User: An arginine on a helix of the target, a SnoaL-like domain-containing protein from Candidatus Saccharibacteria, is ringed by side chains of this nanobody. How do the two fit together?

Target: MSSNGKFDIKNLKRAWESGDVSQLMANYAEGFKQTEMDASTPPSNPRLRTRQQFADVVESGLARGAKMTLSNLVPGQKQAAYGFSCLMPSGVKMVGNTILELKNGKIIKDTTVQVLDK

Starting nanobody: QVKLEESGGGLVQAGGSLRLSCAASGSINSLYLIGWFRQAPGKEREFVADISLSDGITYYADSVKGRFTIYRDNYKNTVYLQMNSLKPEDTAVYYCNAWSVILNLAYWGQGTQVTVSS

Structure prediction before any mutation:
Amino acid sequence: MSSNGKFDIKNLKRAWESGDVSQLMANYAEGFKQTEMDASTPPSNPRLRTRQQFADVVESGLARGAKMTLSNLVPGQKQAAYGFSCLMPSGVKMVGNTILELKNGKIIKDTTVQVLDK
Amino acid sequence: QVKLEESGGGLVQAGGSLRLSCAASGSINSLYLIGWFRQAPGKEREFVADISLSDGITYYADSVKGRFTIYRDNYKNTVYLQMNSLKPEDTAVYYCNAWSVILNLAYWGQGTQVTVSS
């Protein structure tokens, strides 16, 4: 949870790893946008998500028991970054990296590249 | 691009049964899980049951195991939740959800109310 307008990437890590969608989404500004690229959404035509579309995907996975682990944290106040892995109960695993843009202690943009770890 | 329409909710006495239906249309395919979630007043939405469209494998929350059964019909476009031995604690709005980790896409229905009276 961000306080006093300052962003704390360790708080973001805790929110992701707790699986609490409300706590997680509190870190994201109302105008938040995500750009996501993977094998099916290449850089020339990436997936773009509004805050609500991002919340929908996140909730769908976390509520099903997807386990996020954040690593390689790069702190900052204008930008931050982290690596992550996500493991489903089914055994499906995904890994990736995210660059964040920040304003007033909130995330305003997420650029994510991810791949399946078969 | 996927649309989910729930039906079958209502008022039922404790110990009774209901069957919920989720009709999926649009670009639904075998890469999706279709499942049910529920949200009681003042609580976060929680997972109930899931079925994989690729292999039919099901998953259940511990609180509903042995009482609820998720299955799909021969048309593959409708998923059902058979709810037996209902308890007042099962009272909630039930939401259908389609989610694919591979496509990184999620869709929610608008929900159907289930009320279990004692």

Expert: All structures and binding effects here are predicted by computation, not measured in a laboratory. With each chain numbered sequentially, that arginine is target Arg64. It forms a salt bridge with nanobody Asp50, hydrogen-bonds to Asn97 and lies against Phe37, Phe47 and Trp99. Further along CDR3, the nanobody's backbone bonds to target Arg47 and Arg49 on a strand. Each variant is compared with the parent, the best design so far.

User: What do Val101Lys and Ile102Phe do in CDR3?

Expert: Predicted affinity falls sharply, and no reliable pose emerges. In the parent, Val101 rests on target Val92, while Ile102 grazes target Ser40 and Leu116. A charge may be unwelcome on that nonpolar patch, but either mutation could be responsible.

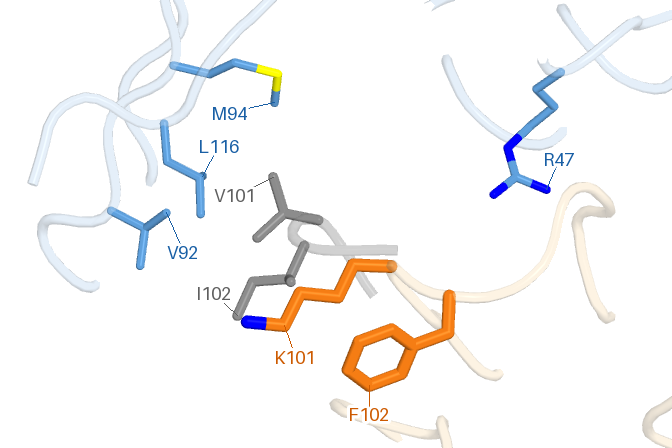
Val101Lys and Ile102Phe on the parent's pose near target Val92 and Leu116, with old side chains gray, new ones orange and target residues blue. The close-ups each come from a single predicted structure, whose polar contacts are dashed; the text follows the consensus of the predictions, so the two can differ.

User: And Asn97Gln, Trp99Val and Leu103Trp?

Expert: The set is predicted to be very harmful, leaving the binding mode uncertain. Asn97 normally bonds to target Ser60 and Arg64, Trp99 covers both plus target Gly61 and Met88, and Leu103's backbone bonds to target Arg47. Losing the central aromatic ring is one plausible cause.

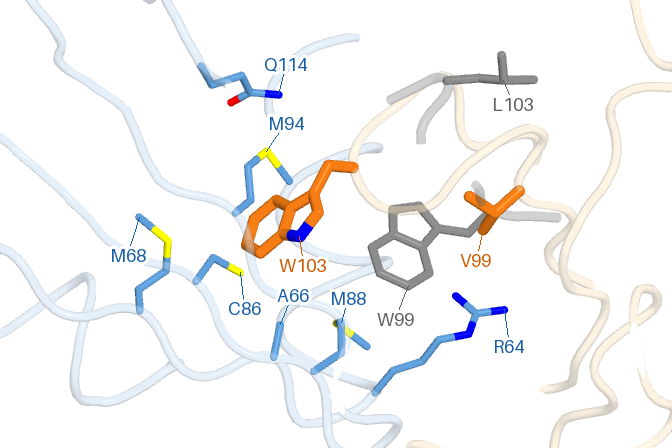
Leu103Trp and Trp99Val on the parent's pose, with target Arg64, Met88 and Met94.

User: What about Tyr59Gln, Asn104Gln and Ala106Ser?

Expert: Predicted affinity decreases. Gln59 gives up a faint contact with target Ser90. Gln104 keeps the backbone bond to target Arg49 but trades a hydrogen bond to target Glu36 for packing against Arg47. Ser106 adds bonds to target Asp56 and Ser60, while nanobody Asp50 stops packing against target Arg64.

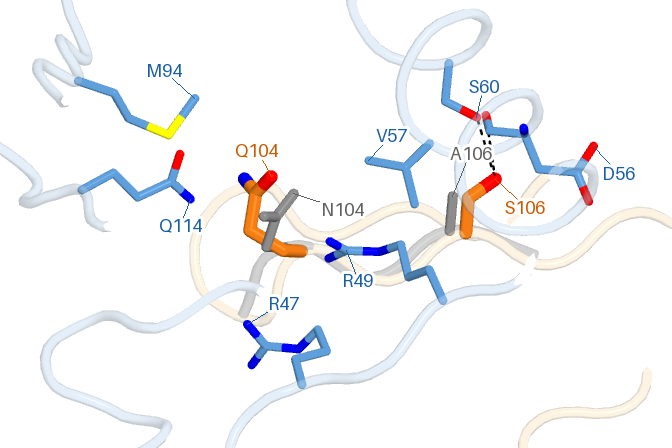
Asn104Gln and Ala106Ser beside target Arg47, Arg49, Asp56 and Ser60.

User: How does Ala106Phe fare?

Expert: Predicted affinity falls steeply, with no trustworthy pose. Alanine's methyl group sits against target Val57, and a phenyl ring probably cannot fit so close to the helix.

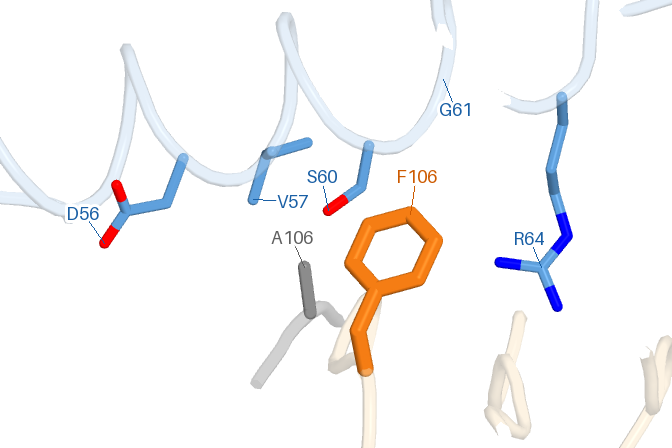
Ala106Phe beside target Asp56, Val57 and Ser60.

User: And Ala106Ser alone?

Expert: It is predicted to be very harmful. Serine keeps the contact with target Val57 and adds a hydrogen bond to target Ser60, which may not repay the cost of stripping water from its hydroxyl. Why the earlier triple containing it suffers less is unclear.

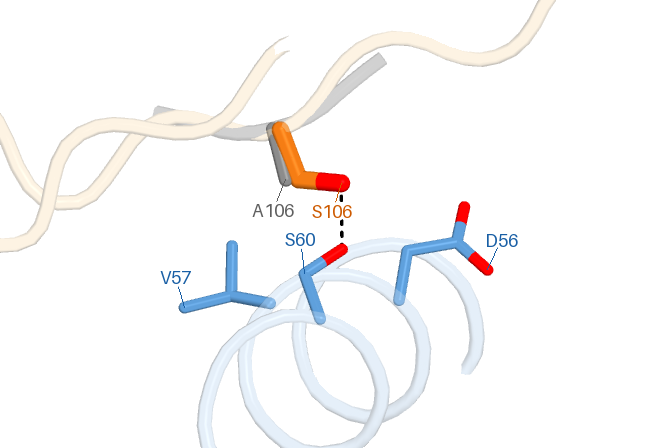
Ala106Ser with target Asp56, Val57 and Ser60.

User: What happens with Ile34Leu and Leu103Phe?

Expert: Predicted affinity decreases greatly, and the nanobody cannot be placed with confidence. The parent's Ile34 only brushes target Arg64, and Leu103 holds target Arg47 through its backbone. Those contacts do not reveal which mutation is at fault.

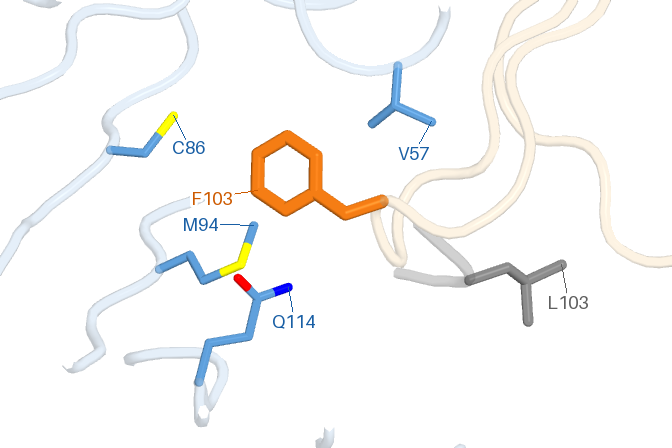
Leu103Phe on the parent's pose, near target Val57, Met94 and Gln114.

User: What does Val101Leu do?

Expert: Predicted affinity falls a long way. Leucine reaches target Met94 as well as Val92, and contacts appear elsewhere with target Arg64 and Pro89, but nanobody Trp108 comes off target Glu59. The extra bulk may shift the whole fit, so more contacts need not mean a better design.

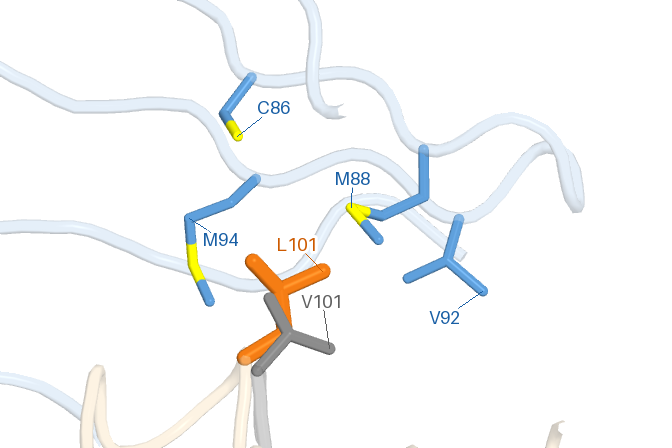
Val101Leu among target Met88, Val92 and Met94.

User: And Asn104Met with Leu105Ser?

Expert: The pair is predicted to be harmful. Met104 lies against target Glu36 and Val57 and keeps the backbone bond to target Arg49, but loses the hydrogen bond to Glu36. Ser105, like the leucine, hardly meets the target. Leaving a carboxylate without its partner may contribute.

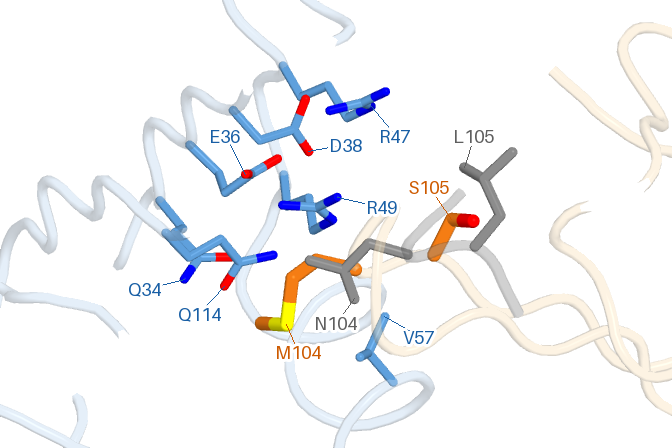
Asn104Met and Leu105Ser near target Glu36, Arg47, Arg49 and Val57.

User: What about Leu33Asn in CDR1?

Expert: Predicted affinity rises, and this variant becomes the parent. Both side chains only skim target Arg64, but nanobody Asn97 gains a backbone hydrogen bond with that arginine, and Val101 now meets target Met88. The benefit seems indirect, perhaps from CDR3 settling differently.

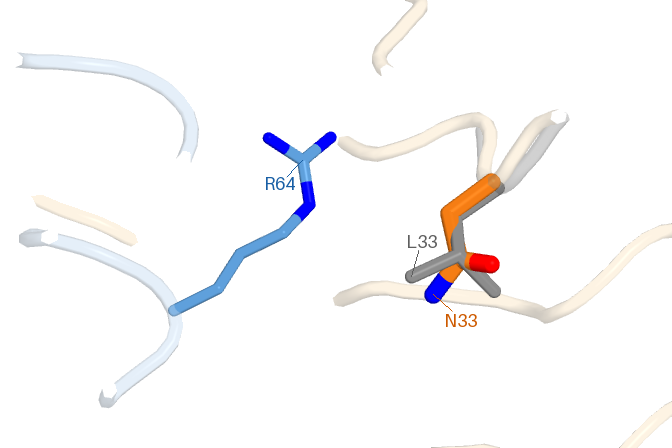
Leu33Asn beside target Arg64.

User: How does Leu105Gln fare on that parent?

Expert: Predicted affinity decreases. Here Leu105 leans on target Arg47, whereas glutamine scarcely reaches it. Leucine probably suits the arginine's hydrocarbon stem better.

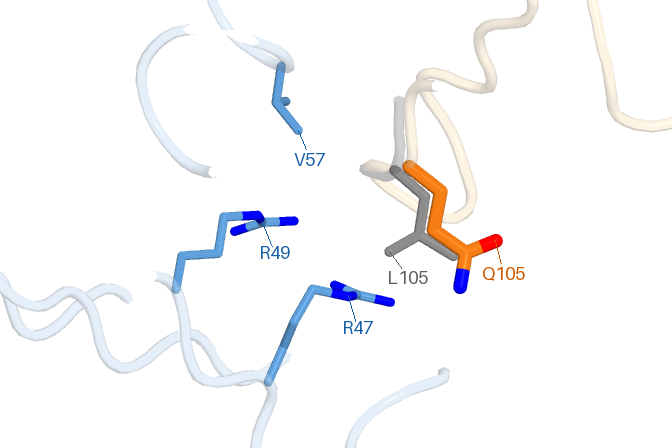
Leu105Gln with target Arg47, Arg49 and Val57.

User: And Leu103Met together with Leu105Gln?

Expert: Predicted affinity falls sharply. Met103 retains the backbone bond to target Arg47, while Gln105 loses the packing there and just grazes target Val57. The drop exceeds that of Leu105Gln alone, implicating methionine, though the contacts do not show why.

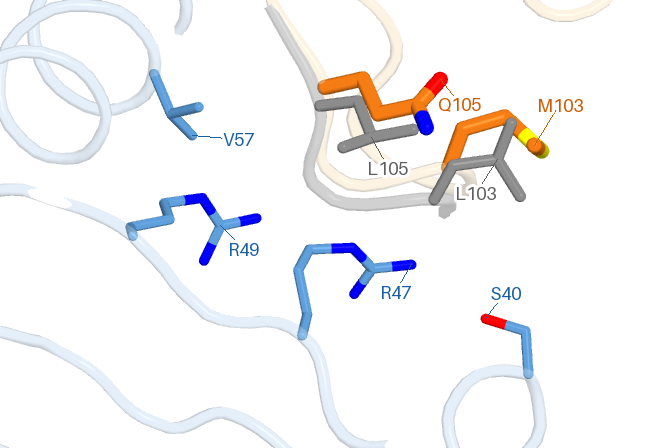
Leu103Met and Leu105Gln near target Ser40, Arg47 and Val57.

User: What does Leu103Thr do?

Expert: It is predicted to be harmful. The backbone bond to target Arg47 survives, and packing appears elsewhere with target Arg64 and Val57, but nanobody Trp108 loses this parent's hydrogen bond to target Asp56. Leucine may help position the loop even though its bond comes from the backbone.

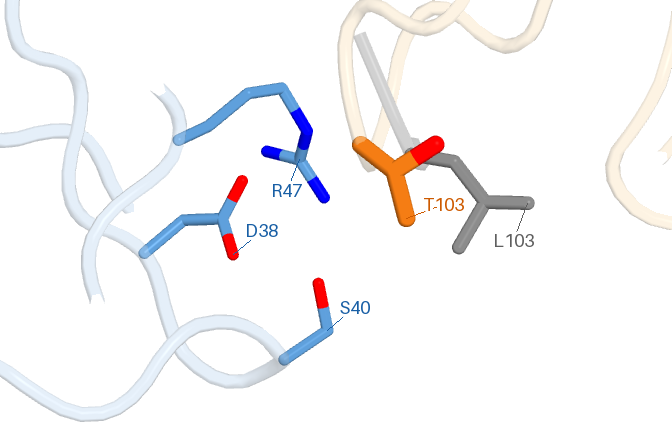
Leu103Thr beside target Asp38, Ser40 and Arg47.

User: What about Asn33Lys, Leu103His and Asn104Asp?

Expert: Predicted affinity decreases greatly, and no dependable pose is found. In the parent, Asn33 sits by target Arg64, and positions 103 and 104 make backbone bonds to target Arg47 and Arg49. Lysine might repel Arg64, and aspartate target Glu36, but neither effect is isolated.

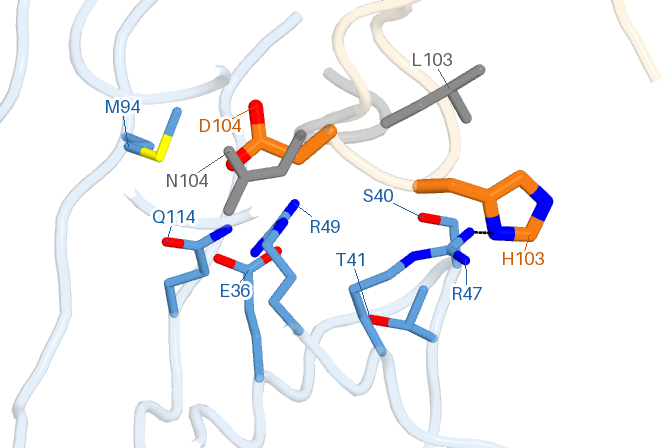
Asn104Asp and Leu103His near target Glu36, Arg47 and Arg49.

User: And Trp99Phe, Asn104Ser and Leu105Gln?

Expert: Predicted affinity increases, and all three pass into the new parent. Phe99 covers the same target residues as tryptophan: Ser60, Gly61, Arg64 and Met88. Ser104 keeps the backbone bond to target Arg49 and adds a hydrogen bond to target Gln114, while nanobody Tyr59 meets target Pro89. Since Leu105Gln alone is unfavorable, the gain probably comes from one or both of the others.

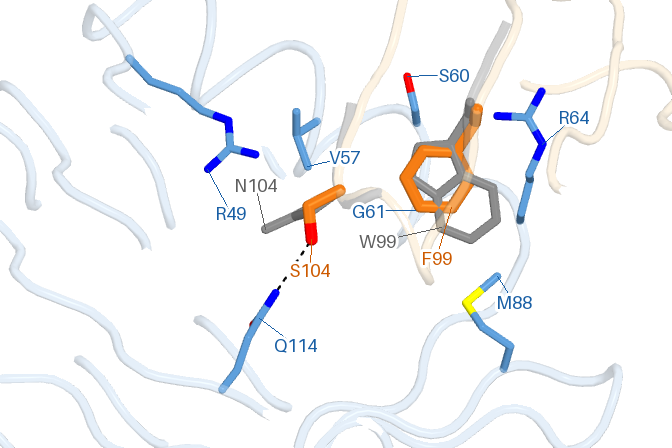
Trp99Phe and Asn104Ser with target Arg49, Arg64, Met88 and Gln114.

User: What happens with Ile102Pro, Leu103Lys and Ser104Arg?

Expert: They are predicted to be very harmful, and the pose is unresolved. In the parent, this stretch brushes target Val92 and Met94 and bonds to target Arg47, Arg49 and Gln114. Proline could distort it, and two positive charges would face target arginines.

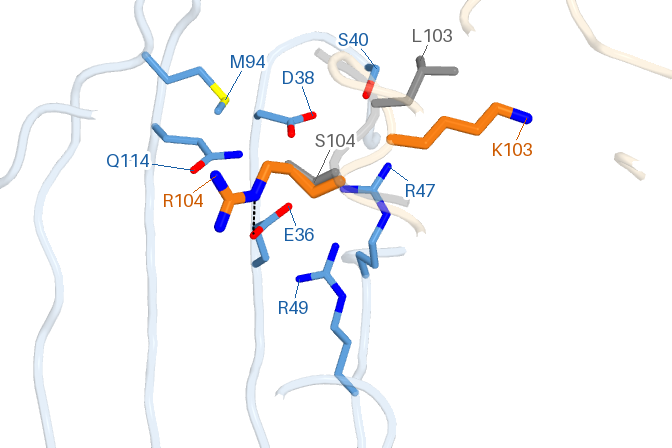
Ser104Arg and Leu103Lys near target Glu36, Arg47 and Arg49.

User: How does Ser30Asp fare?

Expert: It is predicted to be harmless but brings no clear gain, so the parent keeps serine. Neither residue makes lasting contact with the target.

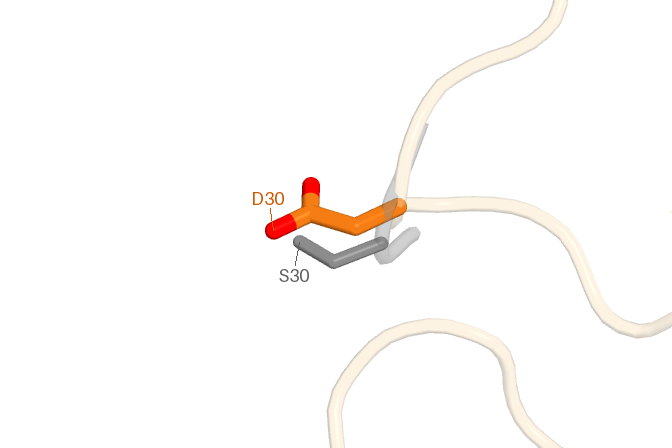
Ser30Asp, with no target residue close enough to draw.

User: And Leu31Lys with Val101Ala?

Expert: The pair is predicted to be helpful and is carried forward. Position 31 has no stable target contact before or after. Ala101 stays against target Met88 but releases Val92, and nanobody Ser104 switches its hydrogen bond from target Gln114 to Glu36. A preference for small residues at 101 would fit the leucine and lysine variants, although Lys31 may contribute.

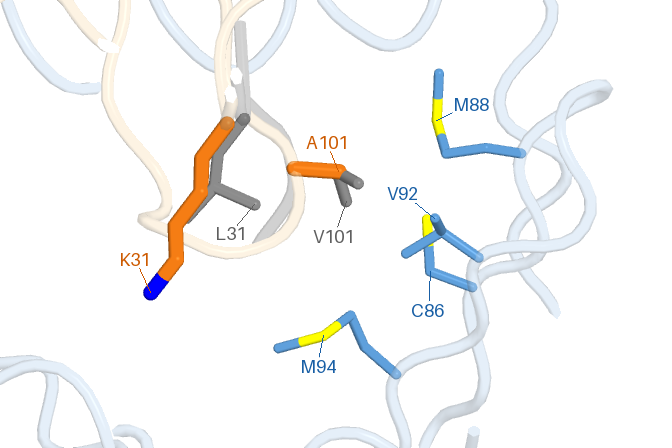
Val101Ala and Leu31Lys, with target Met88, Val92 and Met94.

User: What does Asn97Arg do?

Expert: Predicted affinity falls steeply, and the nanobody adopts a different pose. The hydrogen bonds to target Ser60 and Arg64 give way to a salt bridge with target Glu59. A long, positive side chain probably cannot take asparagine's place beside Arg64.

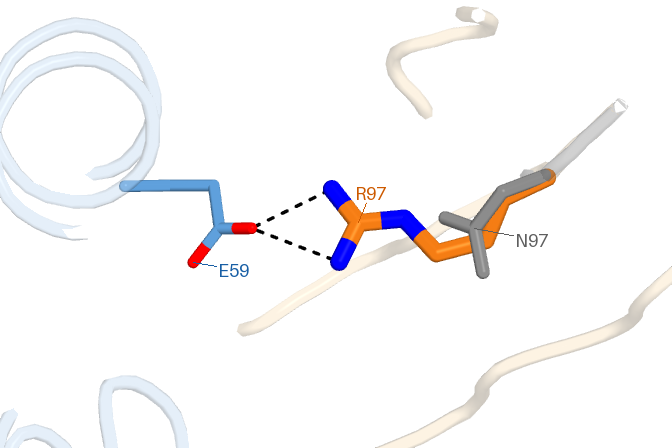
Asn97Arg near target Glu59, with the parent laid onto the variant's pose.

User: What about Asn33Glu, Ile57Val and Gln105Leu?

Expert: Predicted affinity decreases, so the parent stands. Glu33 turns a slight contact with target Arg64 into a salt bridge, nanobody position 57 still has no steady contact, and Leu105 only brushes target Arg47 and Val57. Burying another acid at an arginine already paired with nanobody Asp50 may be costly, but the cause is not isolated.

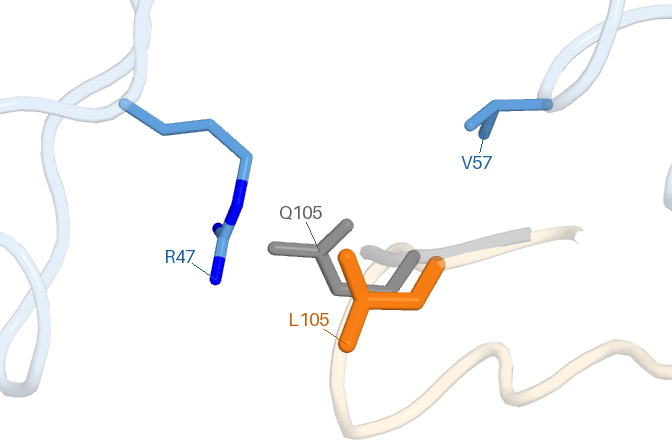
Gln105Leu beside target Arg47 and Val57.

User: Which design is best overall?

Expert: The one carrying Leu31Lys, Leu33Asn, Trp99Phe, Val101Ala, Asn104Ser and Leu105Gln. Its predicted affinity rises far above that of the start, and its interface is modelled with confidence.

Final nanobody: QVKLEESGGGLVQAGGSLRLSCAASGSINSKYNIGWFRQAPGKEREFVADISLSDGITYYADSVKGRFTIYRDNYKNTVYLQMNSLKPEDTAVYYCNAFSAILSQAYWGQGTQVTVSS

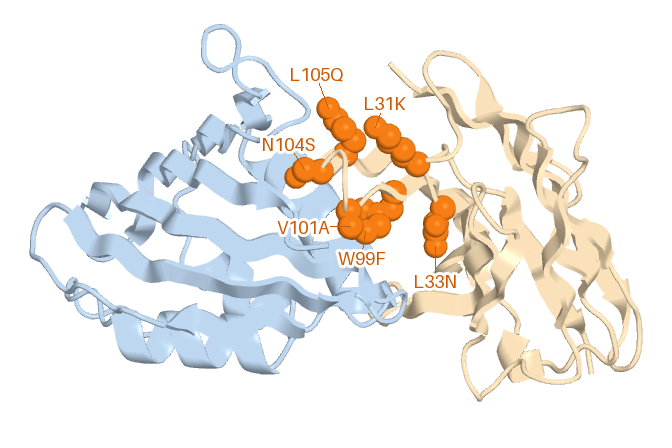
The final complex, with the target pale blue, the nanobody pale orange and side chains that differ from the start as orange spheres.

User: So what does this target want from a binder?

Expert: The predictions favor surrounding target Arg64 with the nanobody's acidic Asp50, hydrogen-bonding Asn97 and aromatic rings at 47 and 99, with asparagine preferred over leucine at 33. Framework Phe37, Arg45 and Trp108 hold the same helix at target Ala63, Glu59 and Asp56, though these three, like Phe47 and Asp50, are never varied.

In CDR3, they favor backbone bonds from 103 and 104 to target Arg47 and Arg49, leucine at 103 and alanine at 106. A small residue at 101 and a small hydrogen-bond donor at 104 also look best, partly on the evidence of combined mutations. They disfavor bulk at 101 or 106, a hydroxyl at 106, and probably positive charges beside the target's arginines. A new hydrogen bond or salt bridge is no guarantee of higher predicted affinity.